The binder, a nanobody, covered a surface of Pseudomonas phosphomannomutase formed by one face of a helix, the edge of a neighbouring strand, and the loop leading into that strand.

Target sequence: MNTSKLLVERIGLFPSSGNIHVEVHDSTHVIERIQVLYADNSLDSDASGAGFSMVFADWRFKLQVSDPLSVCLCVESRGDSQFMQVKTAELLANICGTEERP

Starting nanobody: QLQLVESGGGLVQAGGSMRLSCAASGTISNALMGWHRQAPGKQRELVARIFQDTIKYDDSVKGRFTISRDNTKNTVYLQMNSLKVEDTAVYYCAALDIRFPTDSYVRQYWGQGTQVTVSS

In silico complex, binder last:
């Protein structure tokens, strides 16, 4: 697939969100929900440890369980810091959701 | 700790217009700001959100509602035009305070809500 090679072949800055720690009601449920939500558009995914990572044409992310009530997100993009920030915000909105129940 | 206070709600006739405001206690320039609503007996739902220059609307309000912000006043607005009875709800302002490119701890903050009632 051409897009996975493009990520590997890119040279330059890879803007990163850093590690973002998010409080959630159920870390396992969030991991599963986000994995399902993004699966259809991903070019590659890898489940490891207590989380997963996904690769897209110009960006990627990793989402890991920190404890039962928190997750850790890291987003990287090729060359465009604003694109990385927008994707991070979208992921955070989806992680927090419009309704979470205890 | 970010505090959010909504204002501008009230009673309006169908077809009318109303503008909601959300005043934040601190800077919102790096925040994802949003409006949500909860109608009686329903779950809370996203209406609109804004982060930098990227805006998303729920399909039910596209073309009728406009979200905007003024970072110098730490305020987010929701302009609601062509209001319908089904827009009746409590409207809540929400914020995710996101800072790049450093490690951060993020949680969502909510305002108290403001009632919007659209009469036929």
């Amino acid at each position: 697939m051409n897009t996975s090679k493009l990520l590997v072949e890119r040279i330059g800055l890879f803007p990163s969100s850093g590690n973002i720690h998010v409080e959630v009601h159920d870390s396992t449920h969030v991991i599963e929900r986000i994995q399902v939500l993004y699966a259809d558009n991903s070019l590659d995914s890898d489940a490891s440890g207590a989380g997963f990572s996904m690769v897209f044409a110009d960006w990627r992310f990793k989402l890991q369980v920190s404890d039962p009530l928190s997750v850790c997100l890291c987003v990287e993009s090729r060359g465009d810091s604003q694109f990385m920030q927008v994707k991070t915000a979208e992921l955070l909105a989806n992680i927090c959701g419009t309704e979470e129940r205890p | 700790q970010l505090q959010l206070v909504e204002s501008g709600g009230g009673l309006v006739q169908a077809g009318g217009s109303m503008r909601l405001s959300c005043a934040a206690s601190g800077t919102i320039s790096n925040a994802l700001m949003g409006w949500h609503r909860q109608a009686p007996g329903k779950q809370r739902e996203l209406v609109a959100r804004i982060f930098q220059d990227t805006i998303k609307y729920d399909d039910s309000v596209k073309g009728r509602f406009t979200i905007s912000r003024d970072n110098t006043k730490n305020t987010v607005y929701l302009q609601m035009n062509s209001l319908k009875v089904e827009d009746t709800a409590v409207y809540y302002c929400a914020a995710l305070d996101i800072r790049f490119p450093t490690d951060s701890y993020v949680r969502q903050y909510w305002g108290q809500g403001t009632q919007v009632t659209v009469s036929s």

Every structure and every effect on binding described here was a computed estimate, presumably reasonable but never measured. Residues are numbered sequentially along each chain, not by an antibody scheme. Each trial mutated the running best, initially the starting nanobody, and was compared with it.

## Trial 1: Histidine in place of Phe100

Phe100, in the binder's CDR3, lay against target Ser17 in the loop and Met84, Gln85 and Thr88 in the helix. The bottom line on histidine here was far poorer predicted binding. His100 held no steady contact, and binder Ser104 lost its backbone hydrogen bond with target Asn19. Histidine kept an aromatic ring, but was probably too polar for this site.

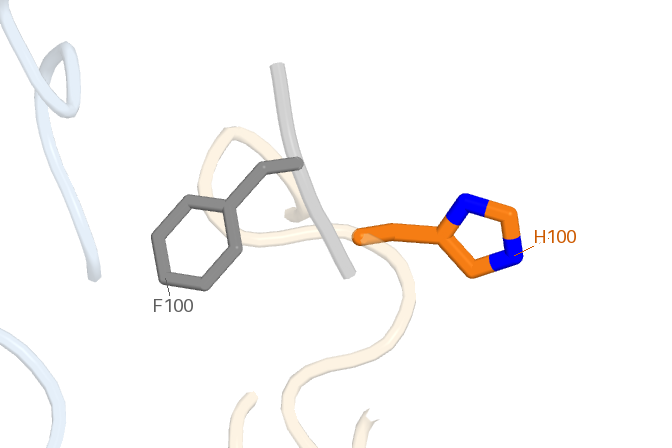
Histidine (orange) in place of Phe100 (gray), with the old binder laid onto the new pose; target residues, blue in other close-ups, were too distant to draw. The close-ups each come from a single predicted structure, whose polar contacts are dashed; the text follows the consensus of the predictions, so the two can differ.

## Trial 2: Glutamine in place of Phe100

Glutamine replaced the same ring, which bridged the target's loop and helix. Modelled against the target, this variant showed a large loss in affinity. Gln100 found no lasting partner, suggesting that a flexible amide, which is costly to remove from water, could not substitute for a nonpolar surface.

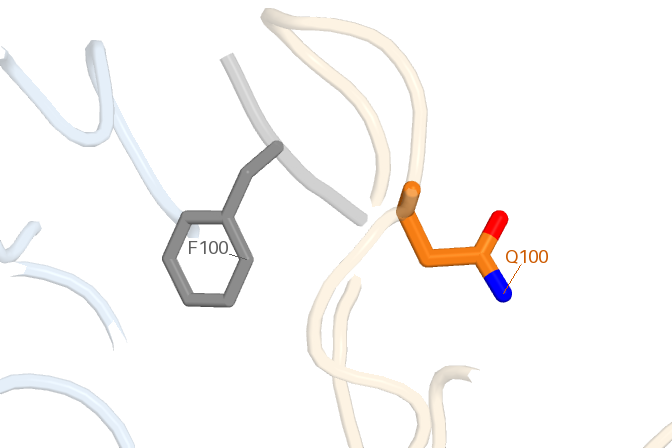
Glutamine in place of Phe100, with the old binder laid onto the new pose and no target residue near enough to draw.

## Trial 3: Glycine in place of Thr102

Thr102, also in CDR3, only grazed target Ser17. The glycine form was predicted to grip the target more tightly, and it became the running best. Gly102 brushed target Ser17, Gly18 and Asn19. Such light contacts hardly explained the gain, but glycine allows backbone angles that a branched threonine resists, and it may have eased the loop's fit.

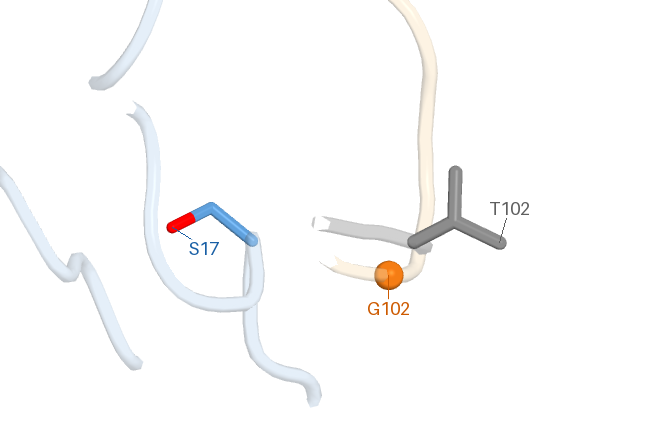
Glycine in place of Thr102, beside target Ser17.

## Trial 4: Valine in place of Leu32

Leu32, in CDR1, rested on Ala89 of the target helix. Taken alone, the valine variant was expected to bind about as tightly as the running best, and it was not kept. Val32 still reached Ala89, so the shorter nonpolar side chain apparently sufficed.

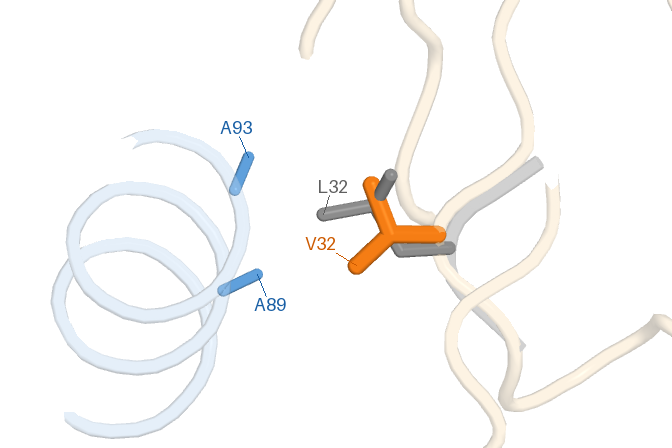
Valine in place of Leu32, with target Ala89 and Ala93.

## Trial 5: Arginine in place of Gly102

Gly102 sat lightly against target Ser17, Gly18 and Asn19. In this model, arginine appeared to leave the nanobody worse at binding, so glycine stayed. Arg102 merely skimmed Ser17 and Asn19. It probably gave up glycine's backbone freedom without earning a firm interaction in return.

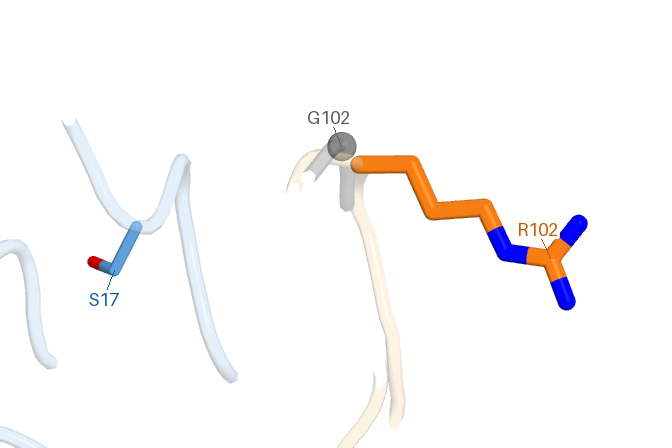
Arginine in place of Gly102, beside target Ser17.

## Trial 6: Glycine in place of Phe100

This mutation removed the side chain that met target Ser17, Met84, Gln85 and Thr88. The mutant's predicted binding was greatly diminished, and Phe100 was retained. Gly100 had no persistent contact with the target. Whatever flexibility offered at position 102, it apparently could not repay the loss of nonpolar packing here.

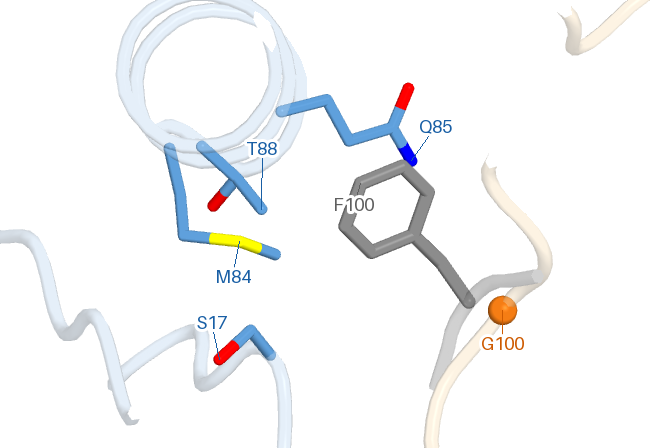
Glycine in place of Phe100, with target Ser17, Met84, Gln85 and Thr88.

## Trial 7: Glycine in place of Pro101

Pro101 made only glancing contact with target Ser16 and Ser17. The computed verdict on glycine was improved binding, and the mutation was carried forward. Gly101 formed a backbone hydrogen bond with target Ser17, and its neighbour Gly102 gained one with target Asn19.

Proline restricts the backbone and has no amide hydrogen to donate. Glycine lifts both limits, which plausibly let CDR3 line up with the target's main chain. A residue can thus contribute to an interface with no side chain at all.

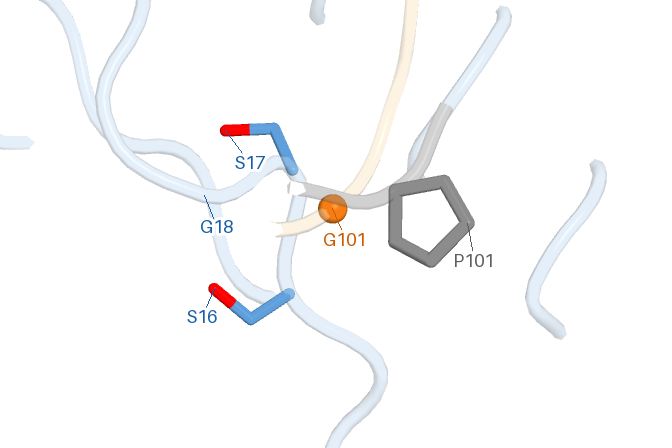
Glycine in place of Pro101, with target Ser16, Ser17 and Gly18.

## Trial 8: Asparagine in place of Phe100, glutamate in place of Asp103

Phe100 was seated between the target's loop and helix, while Asp103 hydrogen-bonded to target Asn19. The double variant showed a large loss in computed affinity and was set aside. Asn100 only brushed target Ser17 and Gln85, Glu103 bonded to target His21 instead of Asn19, and the backbone of binder Gly111 gained a hydrogen bond to target Arg101. Earlier trials made the loss of phenylalanine the likelier cause, but the two mutations were not separated.

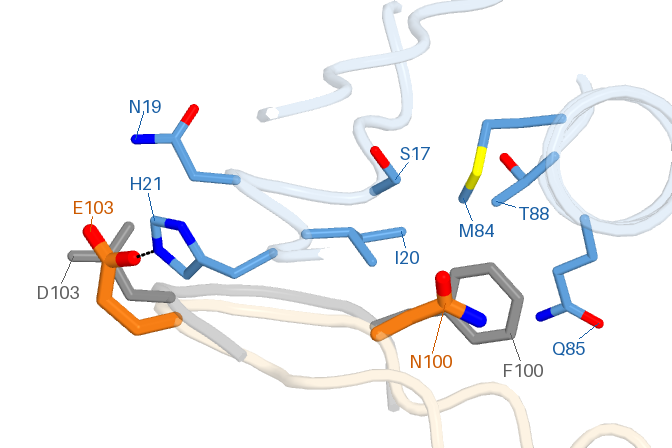
Asparagine in place of Phe100 and glutamate in place of Asp103, with target residues including Ser17, Asn19, His21 and Gln85.

## Trial 9: Serine in place of Phe100

Serine put a small hydroxyl group where the ring had met target Ser17, Met84, Gln85 and Thr88. This form was predicted to grip the target far less tightly and was dropped. Ser100 kept just a faint contact with Gln85, and binder Gly101 and Gly102 lost their backbone bonds with target Ser17 and Asn19. The flexible glycine segment may have relied on the neighbouring side chain to position it.

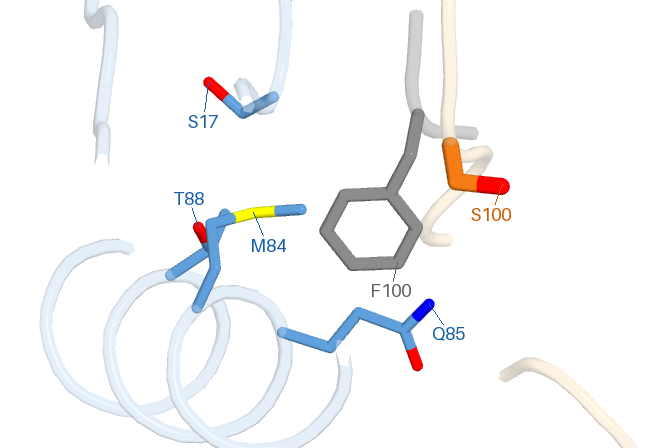
Serine in place of Phe100, with target Ser17, Met84, Gln85 and Thr88.

## Trial 10: Isoleucine in place of Leu96, proline in place of Asp97

Near the start of CDR3, Leu96 pressed on target Leu92 and Cys96, whereas Asp97 had no regular partner on the target. Taken together, the mutations were expected to tighten binding, and both joined the running best. Ile96 kept the same contacts, Pro97 made no steady one, and binder Val106 gained packing against target Leu92. Isoleucine and proline both restrict the backbone and may have steadied the loop, although neither could be credited individually.

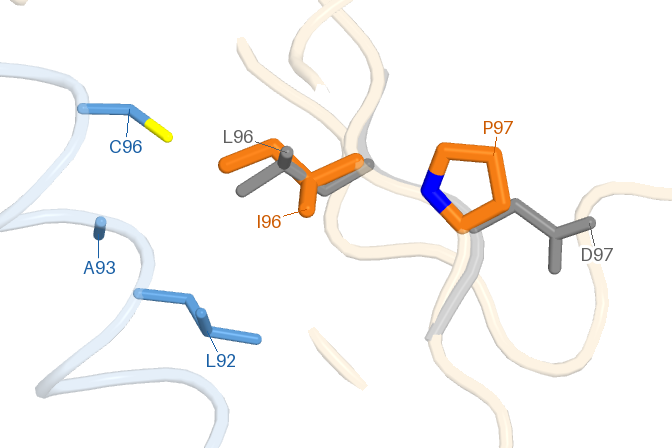
Isoleucine in place of Leu96 and proline in place of Asp97, with target Leu92, Ala93 and Cys96.

## Trial 11: Arginine in place of Ile96, histidine in place of Gly102

Ile96 lay on target Leu92 and Cys96, and Gly102 shared a backbone bond with target Asn19. In this model, the pair appeared to make the nanobody a poorer binder, and neither was kept. Arg96 still reached both helix residues, but His102 lost the backbone bond and only grazed the target. Binder Val106 lost its backbone bond with target Glu23, while binder Arg107 and Gln108 stopped packing against target Glu23 and Cys96, respectively. A charge on a nonpolar patch, the loss of glycine, or both could have been responsible.

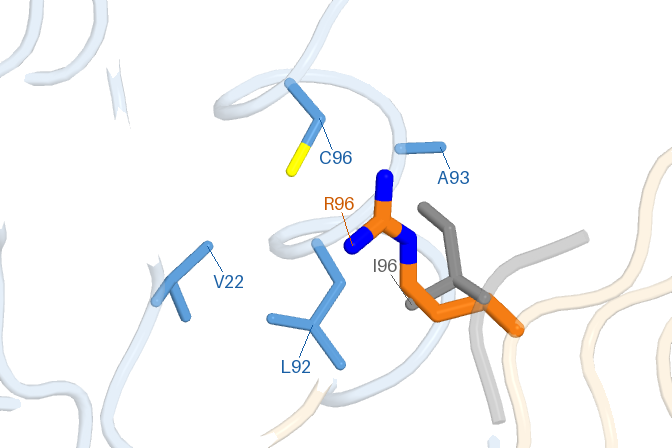
Arginine in place of Ile96, with target Val22, Leu92, Ala93 and Cys96.

## Trial 12: Arginine in place of Gln52, histidine in place of Tyr105

Gln52, in CDR2, hydrogen-bonded to target Gln85, and Tyr105, in CDR3, leaned on target His21. The mutant's modelled binding was essentially preserved, and the running best stood. Arg52 and His105 each reproduced the earlier contact, so another hydrogen-bond donor and another ring seemed adequate, at least in combination.

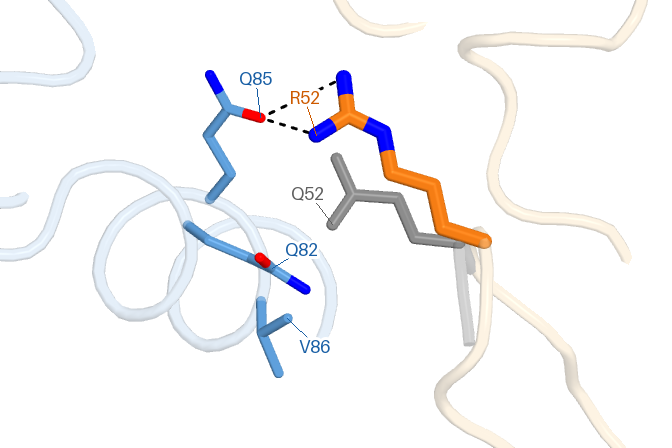
Arginine in place of Gln52, with target Gln82, Gln85 and Val86.

## Trial 13: Lysine in place of Phe51, arginine in place of Gly101

Phe51, in CDR2, covered target Gln85, Val86 and Ala89, while Gly101 bonded to the backbone of target Ser17. The prediction came down to poorer binding, and the pair was discarded. Lys51 scarcely reached Ala89, and Arg101 had no stable contact. Binder Gln52, Thr54 and Gly102 also lost their respective interactions with target Gln85, Val86 and Asn19.

New contacts from binder His36 and Arg44 to target Thr98, and from binder Asp103 to the backbone of target Asn19, evidently did not compensate. Both helix packing and backbone pairing seemed disturbed, but each mutation's share remained unknown.

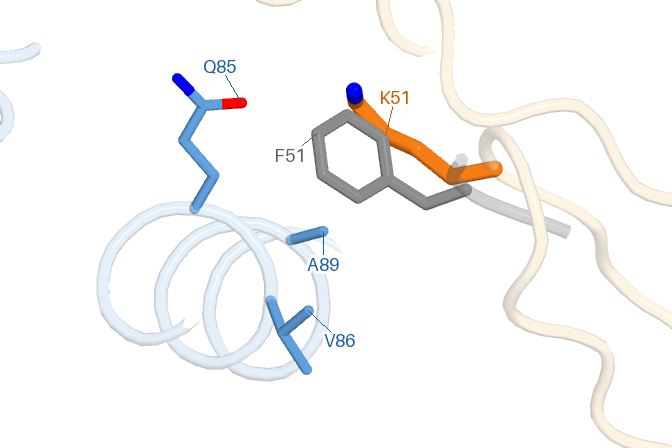
Lysine in place of Phe51, with target Gln85, Val86 and Ala89.

## Trial 14: Asparagine in place of Asp103

Asp103 hydrogen-bonded to target Asn19, and asparagine offered a similar shape without the charge. This variant showed no clear change in predicted affinity and was not adopted. Asn103 kept the bond, suggesting that the charge was dispensable. Binder Trp110 also came to rest on target Glu100, without evident benefit.

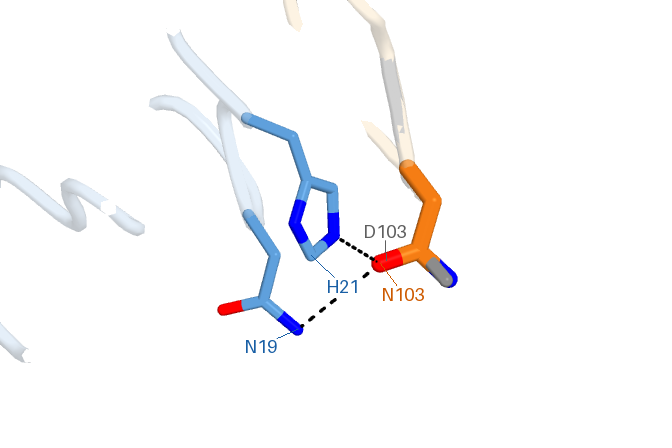
Asparagine in place of Asp103, with target Asn19 and His21.

## Trial 15: Histidine in place of Gln52

Gln52 reached target Gln85 through a hydrogen bond. The histidine form was computed to grip the target about as tightly, and glutamine stayed. His52 touched Gln85 only lightly, without the bond. That bond was probably worth little, as is common where water can satisfy the same polar groups.

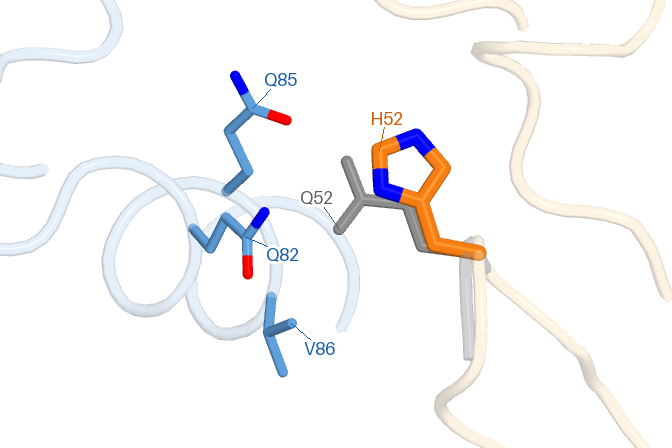
Histidine in place of Gln52, with target Gln82, Gln85 and Val86.

## Trial 16: Isoleucine in place of Phe100

A branched aliphatic side chain replaced the ring lying on target Ser17, Met84, Gln85 and Thr88. On its own, this mutation was predicted to leave binding about level with the running best, which kept Phe100. Ile100 packed against the same target residues. Set beside the polar replacements and glycine, this suggested that the site needed nonpolar bulk and that aromaticity was optional.

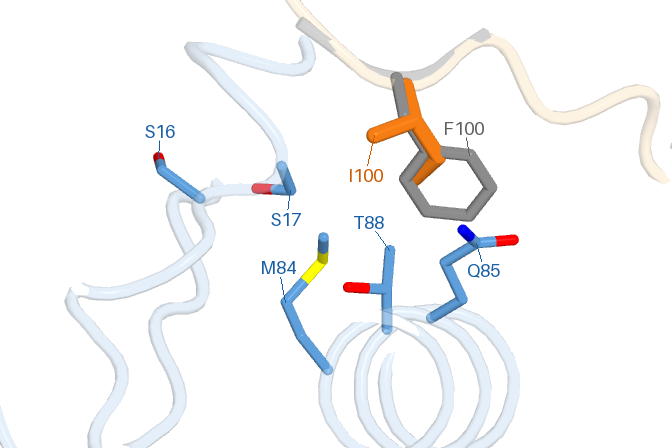
Isoleucine in place of Phe100, with target Ser16, Ser17, Met84, Gln85 and Thr88.

## The overall best and what the target wanted

The best design was the variant from trial 10, carrying Ile96, Pro97, Gly101 and Gly102. It was predicted to bind far better than the starting nanobody, and its interface was modelled with confidence.

Final sequence: QLQLVESGGGLVQAGGSMRLSCAASGTISNALMGWHRQAPGKQRELVARIFQDTIKYDDSVKGRFTISRDNTKNTVYLQMNSLKVEDTAVYYCAAIPIRFGGDSYVRQYWGQGTQVTVSS

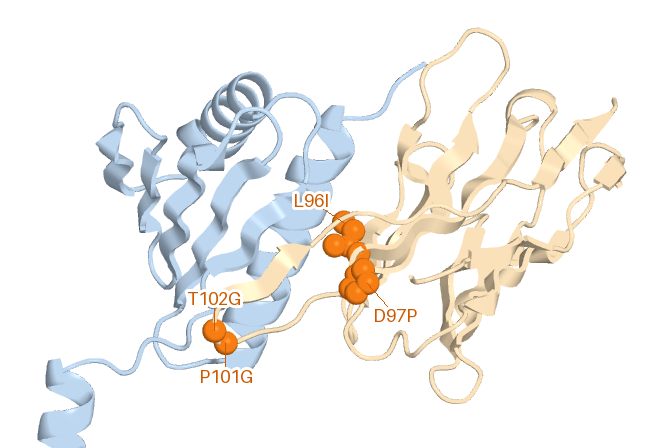
The whole final complex, with the target pale blue, the binder pale orange and side chains that differ from the start as orange spheres.

Against the target helix, the predictions favored nonpolar side chains. Binder position 100 was the clearest case, with phenylalanine or isoleucine spanning target Ser17, Met84, Gln85 and Thr88. Binder Phe51 covered target Gln85, Val86 and Ala89, and binder Ile96 met target Leu92 and Cys96, although these positions were changed only in paired mutations. Binder Ile98, never varied, lay between them on target Ala89 and Leu92.

Along the target's loop and strand, the predictions favored backbone pairing. Binder Gly101, Gly102, Ser104 and Val106 bonded to the main chain of target Ser17, Asn19, His21 and Glu23. Glycine was the preferred residue among those tried at 101 and 102, and Ile96 with Pro97 was favored at the base of CDR3. There was more latitude at binder positions 32, 52, 103 and 105, where the replacements that left predicted binding level broadly kept the original nonpolar, polar or aromatic character.

Above all, the predictions argued against glycine or polar side chains at binder position 100. They also disfavored arginine at 102 and, less certainly because the mutations came in pairs, histidine at 102 and positive charges at 51, 96 and 101.